Design review: an antibody Fv against a Eubacteriales DUF2795 protein

The Fv covered a mixed surface of helix, strand and loop on its target, a DUF2795 domain-containing protein from Eubacteriales. Valine, proline and leucine side chains lay under the second heavy-chain CDR, while acidic residues faced the third and the light chain. The structures here were computed, not measured, and every effect on binding is a judgment drawn from how a prediction model rated the interface.

Target sequence: MMTKPSYPAFFHNIHRALRDVEYPITKEALLELVKDRDVRVDWNVTVPLSTMIEPIPQESFSCAADFYCRYIASLGN

Starting Fv: VH: EVQLLESGPGLVKPSQTLSLTCTVSGGSISSSDGGWSWIRQHPGKGLEWIGYILPFGRTYYNPSLKSRVAMSVDTSKNQFSLTLSSVTAADTAVYYCARAGRHYQPIDIWGQGTLVTVSS VL: DIQMTQSPSSLSASVGDRVTIACRASQSIIKRLNWYQQKPGKAPKLLIYAASTLQSGVPSRFSGSGSGTDFTLTISSVRPEDFATYFCQQTKSTPYTFGQGTKVDIK

Backbone model:
């Protein structure tokens, strides 16, 4: 099991930053959609959303649940 | 402006662990400017991406080095670090710390590089 | 891993020549291609990102083109300060691999 960030709003911020996504979507289309978006991942730490999505190995996502499942699995490396 | 500087021993014996630190100045390692990266260049050869670390400690490594490499961030010192275990002569290279930028992940800031030689 | 292959490995050019360097990816990287210049004894310097976007401060004689698997760096009129080695890099998927480099010698 991957350790989660300690910042309590971490997944809420990611979810909100992706709420305009229409599924299914390719990883490349998702990266283009969010290329200018930041997400706060810890107290006083904000990163580009693209840097968090880039390492996910799947090239498409069928629904929001699929995206979150793949994202969480990528944290397990 | 953000600047990066590598520090660490220039000579390491085979089988030992190579240890390097990158000091970030002119900005905060906790900022949203991108990922903090290590890249190396072998003598007379091309560039090899080693990996990067996000400010909250998440790491991504080149699979070719994953069993031997570790990276960490020290936000209180504004530094990030690389260790590479069980080194051989093949690990002799100039090591760069770097920042991957926000758009399209280019390496938009490079350190000056530090030569690490692995020799008996 | 995505393999990046540059051609030629080296070339010689006279001041004022048009220089073209090719970079080919083993699979589509869309436009996730960066170009770097490295002079002897120095760190690489970013020239172009997203295949064709010129980095701030880079002379307009440098340009990039391509998408998918085939990419080109062009120097429209080579100057003495362009004597360097040039690298392409893909950032579509980790590990973010580099081409082997193209050495440009000024004659």
């Amino acid at each position: 099991m991957m350790t989660k960030p300690s910042y309590p709003a971490f997944f809420h911020n990611i979810h909100r930053a992706l709420r305009d996504v229409e599924y299914p979507i390719t990883k490349e289309a998702l990266l283009e959609l969010v290329k200018d978006r930041d997400v706060r991942v810890d107290w006083n730490v904000t990163v580009p959303l693209s840097t968090m999505i880039e390492p996910i190995p799947q090239e498409s996502f069928s629904c929001a649940a699929d995206f979150y499942c793949r994202y969480i699995a990528s944290l397990g490396n | 402006e953000v600047q990066l500087l590598e520090s660490g021993p220039g000579l390491v014996k085979p089988s030992q662990t190579l240890s390097l630190t990158c000091t970030v100045s002119g900005g905060s390692i906790s900022s949203s400017d991108g990922g903090w990266s290590w890249i190396r260049q072998h003598p007379g050869k091309g560039l090899e991406w080693i990996g990067y670390i996000l400010p909250f400690g998440r790491t991504y490594y080149n699979p070719s080095l994953k069993s031997r490499v570790a990276m960490s961030v020290d936000t209180s010192k504004n530094q990030f670090s690389l260790t590479l275990s069980s080194v051989t002569a093949a690990d002799t290279a100039v090591y760069y710390c770097a920042r991957a930028g926000r758009h399209y992940q280019p390496i938009d800031i490079w350190g000056q590089g530090t030569l690490v030689t692995v020799s008996s | 891993d995505i393999q990046m292959t540059q051609s030629p490995s080296s070339l010689s050019a006279s001041v004022g020549d048009r220089v073209t360097i090719a970079c080919r990816a083993s699979q589509s990287i869309i436009k996730r291609l960066n170009w770097y210049q490295q002079k002897p004894g120095k760190a690489p310097k970013l020239l172009i990102y997203a295949a064709s976007t010129l980095q701030s401060g880079v002379p307009s004689r440098f340009s990039g083109s391509g998408s998918g698997t085939d990419f080109t760096l062009t120097i429209s009129s080579v100057r003495p300060e362009d004597f360097a080695t040039y690298f392409c890099q893909q950032t579509k998927s980790t590990p973010y691999t580099f081409g082997q480099g193209t050495k440009v010698d000024i004659k």

HC and LC mark the binder's heavy and light chains, each numbered sequentially, and residues without a chain label belong to the target. Each step was made on the baseline, the best design up to that point.

The first step, HC F56->L, was predicted to be deleterious. The CDR-H2 phenylalanine had rested against V41 on a target strand, and the leucine variant could not be placed reliably. A smaller side chain may have covered this hydrophobic spot less well.

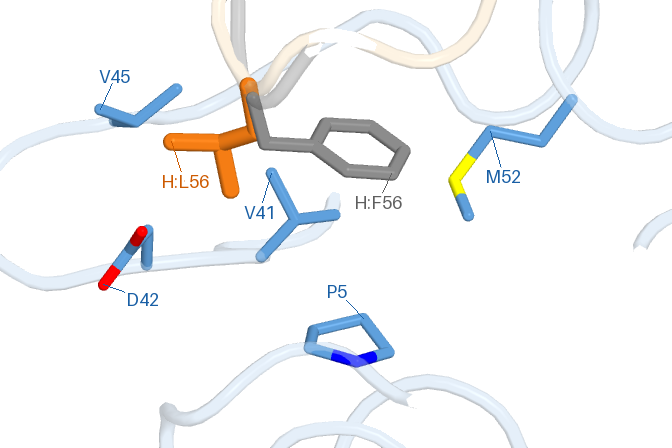
HC F56->L laid onto the earlier pose, with the old side chain gray, the new one orange and target residues including V41, V45 and M52 blue. In every panel, a dashed line is a polar contact in that particular model; the text follows the consensus of the predictions, so the two can differ.

HC L54->F, in the same loop, was predicted to be neutral and was not kept. Leucine had only grazed T51, whereas the ring packed against it, but the extra contact brought no evident advantage.

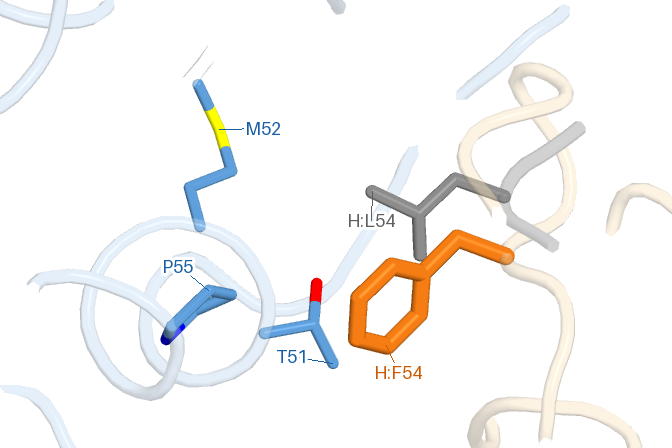
HC L54->F beside target T51, M52 and P55.

HC L54->A underperformed in silico. No dependable binding mode emerged. Although the leucine made little contact with T51, its bulk may have supported the loop or filled space at the interface.

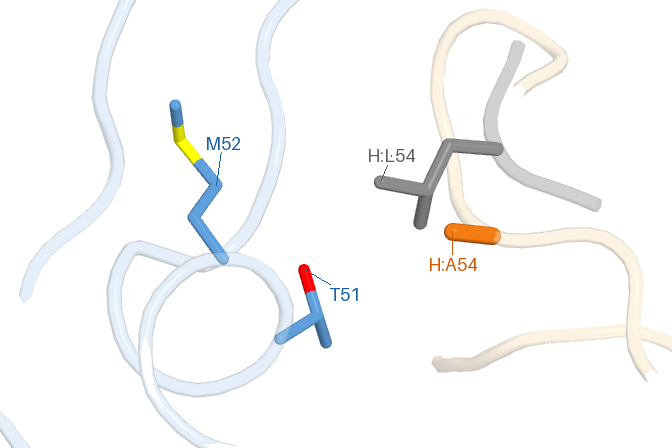
HC L54->A with target T51 and M52.

For HC R102->Y in CDR-H3, the predicted effect was strongly negative. Arginine had formed a salt bridge with D38 and lain against P48. Tyrosine can pack but has no positive charge, so loss of the ion pair is a plausible cause, though the variant's pose was uncertain.

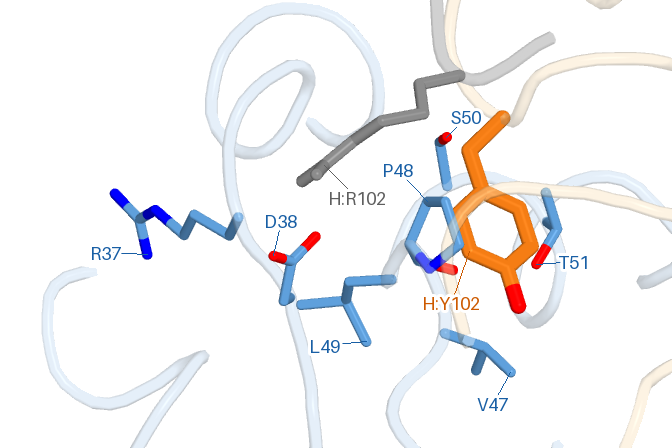
HC R102->Y laid onto the earlier pose near target D38 and P48.

The combination of HC H103->N, LC R32->Y and LC T91->K was far inferior by the score. HC H103 had contacted K35, LC R32 had formed salt bridges with E28 and E54, and LC T91 had no stable partner. Removing the arginine was a likely liability, but without a reliable model the effects could not be separated.

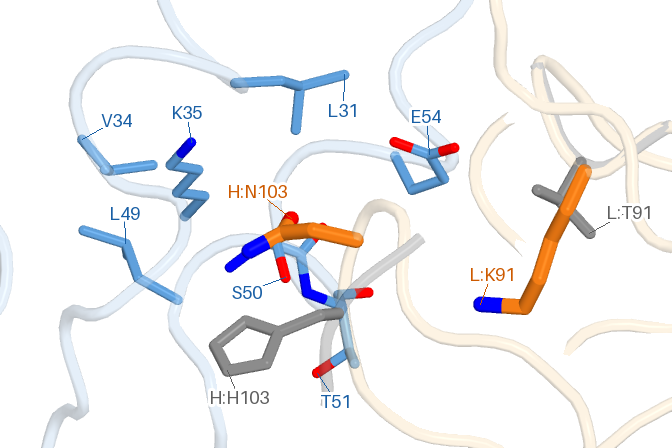
HC H103->N and LC T91->K laid onto the earlier pose near target K35, T51 and E54.

A variant with HC S32->K, HC P55->L and HC Y104->S was expected to be a weaker binder. The CDR-H1 serine had skimmed D38 and T46 through P48, the proline had met V47, and the tyrosine had hydrogen-bonded to E32. The new placement was unresolved. Lysine may have crowded the strand, or the new serine may have fallen short of E32.

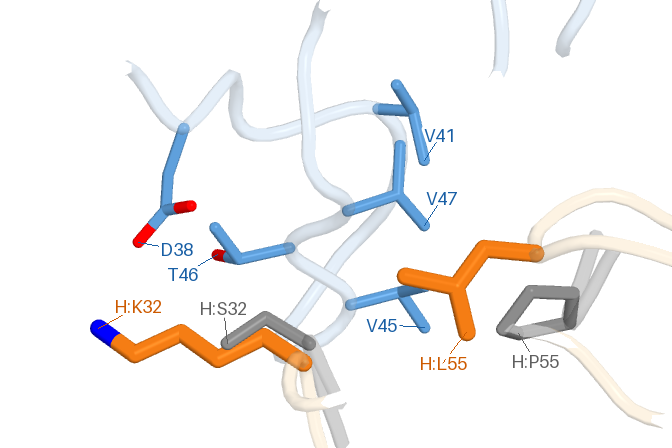
HC S32->K and HC P55->L laid onto the earlier pose by target D38, V45 and V47.

Together, HC S32->T, HC H103->Y and LC Y96->N underperformed badly in silico. They altered residues that had lain lightly on the V47 strand, packed against K35 and brushed E54, respectively. No trustworthy pose resulted, and the old contacts did not single out a cause.

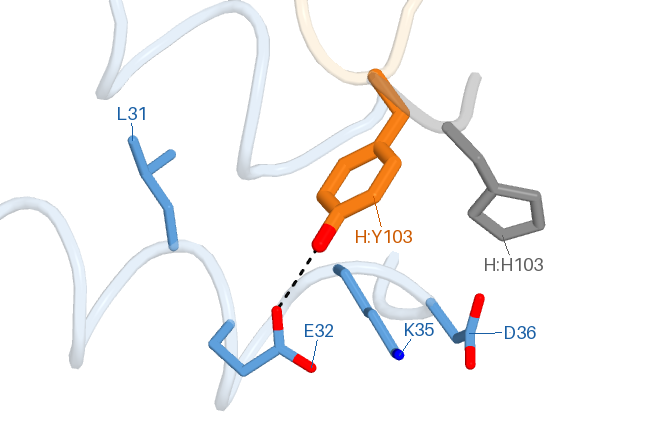
HC H103->Y with target L31, E32, K35 and D36.

HC P55->F, HC R58->H and HC Y60->F, all in CDR-H2, outperformed the starting design by a wide margin in silico and became the baseline. HC F55 reached V41 and V45 as well as V47. HC H58 gave up M2, kept L75, and settled against F10 and Y71, hydrogen-bonding to the latter. HC F60 retained target P55 and added Y71, S74 and L75. Nearby, HC Y52 met target P55, HC L54 met M52, and HC T59 formed a main-chain hydrogen bond with G76. Broader burial of nonpolar surface probably drove the gain, though no single mutation could be credited.

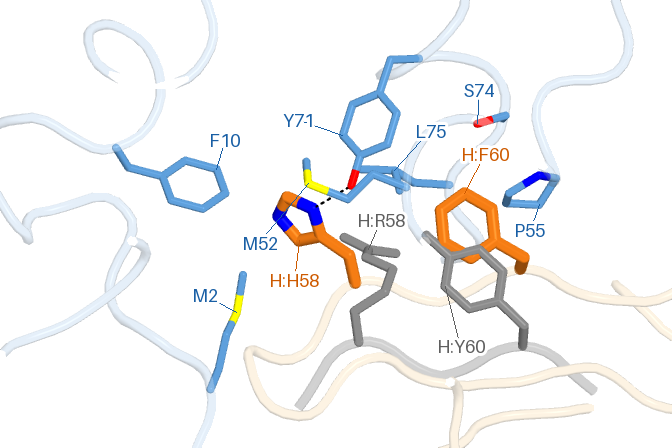
HC R58->H and HC Y60->F among target F10, P55, Y71, S74 and L75.

HC D33->Y in CDR-H1 was predicted to be beneficial and was carried forward. Aspartate had made no lasting contact, and tyrosine only brushed P48. Elsewhere, HC Q105 gained a hydrogen bond to E54, while HC L54 loosened from M52. Removing a negative charge facing an acidic target may have helped, since the direct contact explained little.

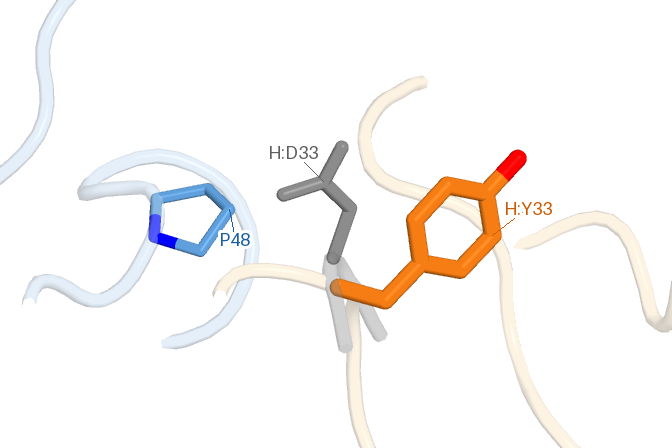
HC D33->Y beside target P48.

Tried on this baseline, HC L54->F was inferior by the score. Light contacts with T51, M52 and Y71 gave way to firmer packing on T51 and M52. HC F55 also reached D42, and HC Q105 bonded to the T51 backbone. These added contacts did not explain the decline.

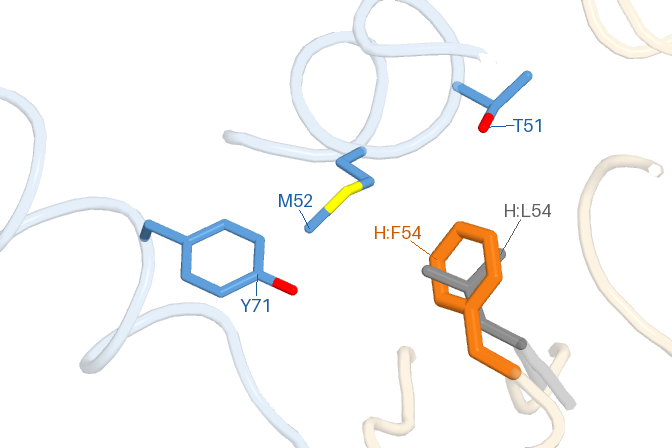
HC L54->F near target T51, M52 and Y71.

When HC L54->F was paired with HC P106->A, the predicted effect was positive, and both entered the baseline. The contacts gained in the preceding step reappeared, and HC F56 now met M52. HC F55 left V47, and hydrogen bonds from HC R102 to S50 and HC H103 to K35 were lost. Neither proline nor alanine at HC 106 engaged the target steadily, yet that mutation alone distinguished the two steps. It may have let CDR-H3 relax around the larger ring, but it was never tested without HC F54.

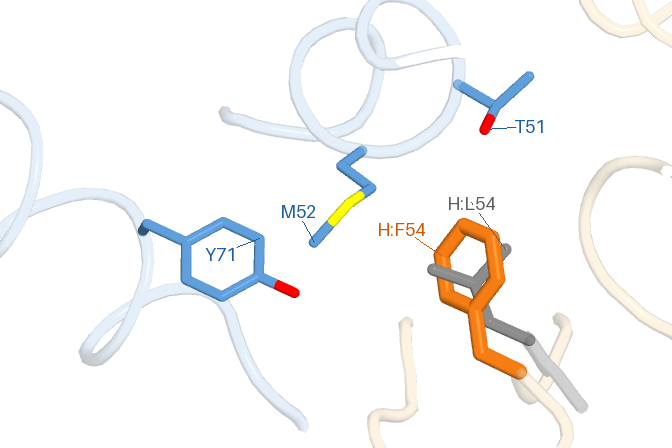
HC L54->F in the paired variant, with target T51, M52 and Y71.

HC S31->T, HC S32->I and LC I30->T were predicted to be strongly deleterious as a set. Both CDR-H1 positions lost their light contact with the V45 to V47 strand, LC T30 barely reached E28 where isoleucine had packed, and HC Q105 lost its bond to T51. Branched side chains may have fitted poorly beside the strand, or the reduced light-chain packing may have mattered.

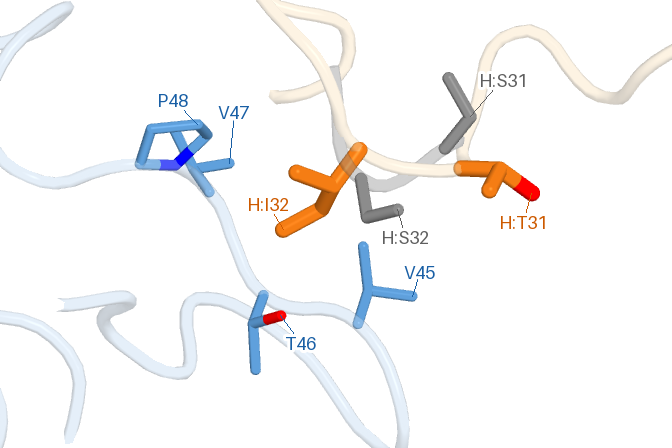
HC S31->T and HC S32->I alongside target V45, T46, V47 and P48.

With HC H58->F and HC Y61->N, the Fv was expected to be a much weaker binder. HC F58 added Y7 and M52 to the histidine's packing partners but could not hydrogen-bond to Y71. HC N61 kept only a trace of the tyrosine's contact with G76. These losses apparently outweighed the wider packing and a new bond from the LC K92 backbone to K27.

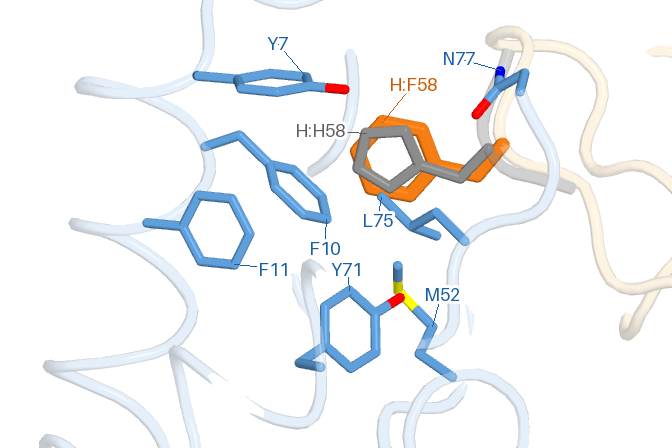
HC H58->F among target Y7, F10, M52, Y71 and L75.

The step combining HC S32->H, HC T59->V and HC Y104->R had a large negative predicted effect. Valine preserved the main-chain bond to G76 but, lacking a hydroxyl, lost threonine's other hydrogen bonds to G76 and N77. HC H32 lost touch with the strand, and HC R104 approached E28 and E54 without forming a salt bridge. HC F55 traded V41 and D42 for V47, and HC Y52 lost its bond to T51, although HC Y33 closed on P48. The cost could have been spread across several sites.

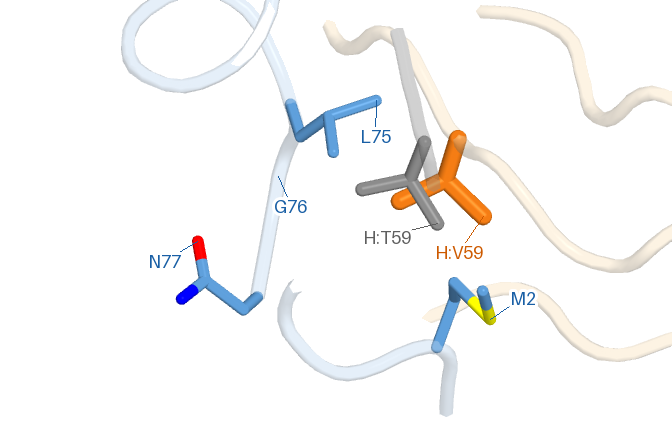
HC T59->V with target M2, L75, G76 and N77.

HC Y52->L was superior by the score and was retained. Tyrosine had bonded to the T51 backbone and pressed on target P55, which leucine scarcely reached. HC G57 and HC T59 also lost interactions with N77, while HC F54 gained V47. The smaller residue may have given that neighboring ring room to settle, though the contacts alone did not account for the improvement.

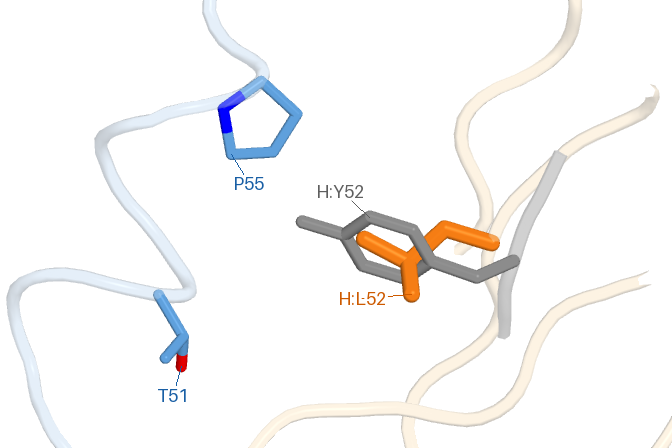
HC Y52->L beside target T51 and P55.

LC R32->P in CDR-L1 underperformed in silico. The salt bridges to E28 and E54 disappeared, proline found no stable partner, and both LC I30 and LC K92 came away from E28. This suggested that the arginine anchored the light chain on the acidic helices, although proline may also have distorted the loop.

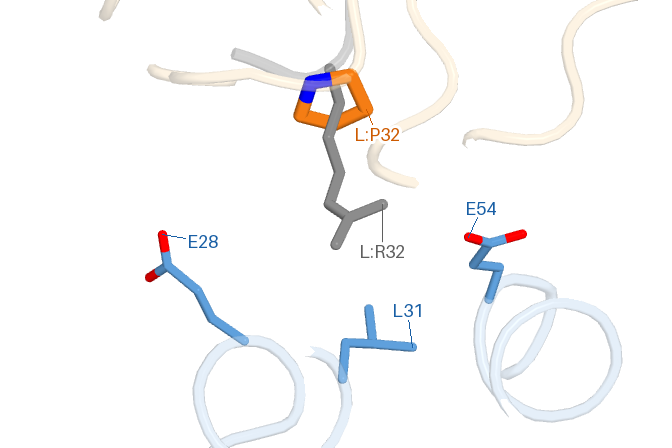
LC R32->P with target E28, L31 and E54.

HC F55->W with HC F56->Y was far inferior by the score. The pose shifted, leaving tryptophan with only V45 and moving HC 56 from F10, V41 and M52 to K4. HC F54 exchanged V47 and M52 for target P55, and HC H58 left F10. New hydrogen bonds to S50 and S74 did not compensate. The hydrophobic patch seemed unable to accept the extra bulk, the added polarity or both.

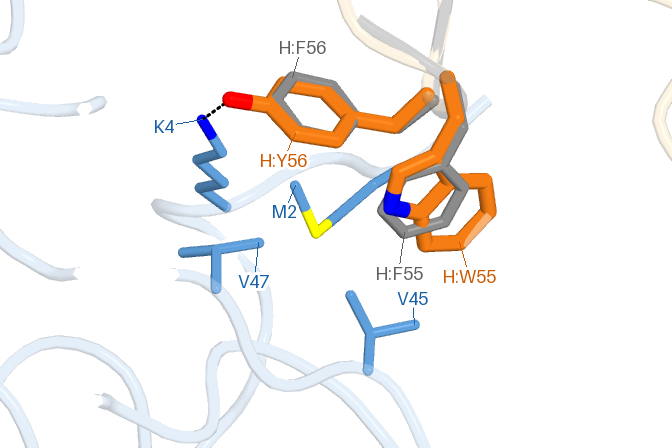
HC F55->W and HC F56->Y near target M2, K4, V45 and V47, with the old binder laid onto the new pose.

The best design overall carried HC D33->Y, Y52->L, L54->F, P55->F, R58->H, Y60->F and P106->A, all on the heavy chain. Its interface was modelled with confidence, and it was expected to be a much stronger binder than the starting Fv.

Final Fv: VH: EVQLLESGPGLVKPSQTLSLTCTVSGGSISSSYGGWSWIRQHPGKGLEWIGLIFFFGHTFYNPSLKSRVAMSVDTSKNQFSLTLSSVTAADTAVYYCARAGRHYQAIDIWGQGTLVTVSS VL: DIQMTQSPSSLSASVGDRVTIACRASQSIIKRLNWYQQKPGKAPKLLIYAASTLQSGVPSRFSGSGSGTDFTLTISSVRPEDFATYFCQQTKSTPYTFGQGTKVDIK

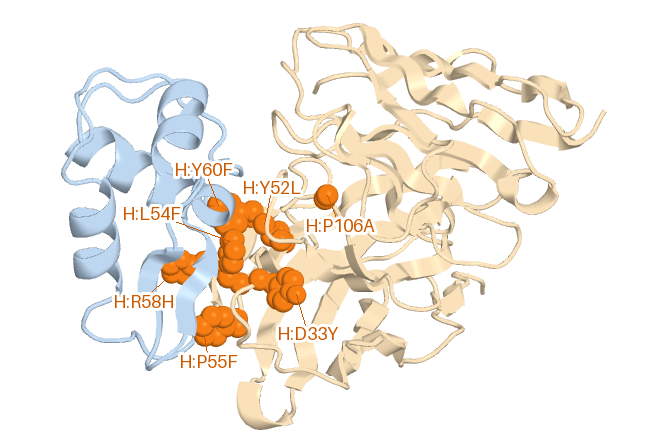
The final complex, with the target pale blue, the binder pale orange and side chains that differ from the start as orange spheres.

Against this target, the predictions favored an aromatic CDR-H2. Phenylalanines at HC 54, 55 and 56 covered F10, V41, V45, V47 and M52, while HC H58 and HC F60 engaged Y71 and L75, with the histidine also supplying a hydrogen bond. HC T59 and HC Y61 held G76. Context mattered, since HC F54 was favored only alongside HC A106, and HC Y33 and HC L52 helped despite little direct contact. Around this core, the preferred design kept positive side chains opposite acids: HC R102 at D38, LC R32 at E28 and E54, and LC K92 at E59. HC Q105 added hydrogen bonds to T51 and E54.

The predictions argued against replacing either arginine, cutting HC 54 down to alanine or reducing HC 56 to leucine. With less certainty, because the mutations came in groups, they also disfavored larger residues at HC 32, bulkier or more polar rings at HC 55 and 56, and the loss of hydrogen-bonding side chains at HC 58 and 59.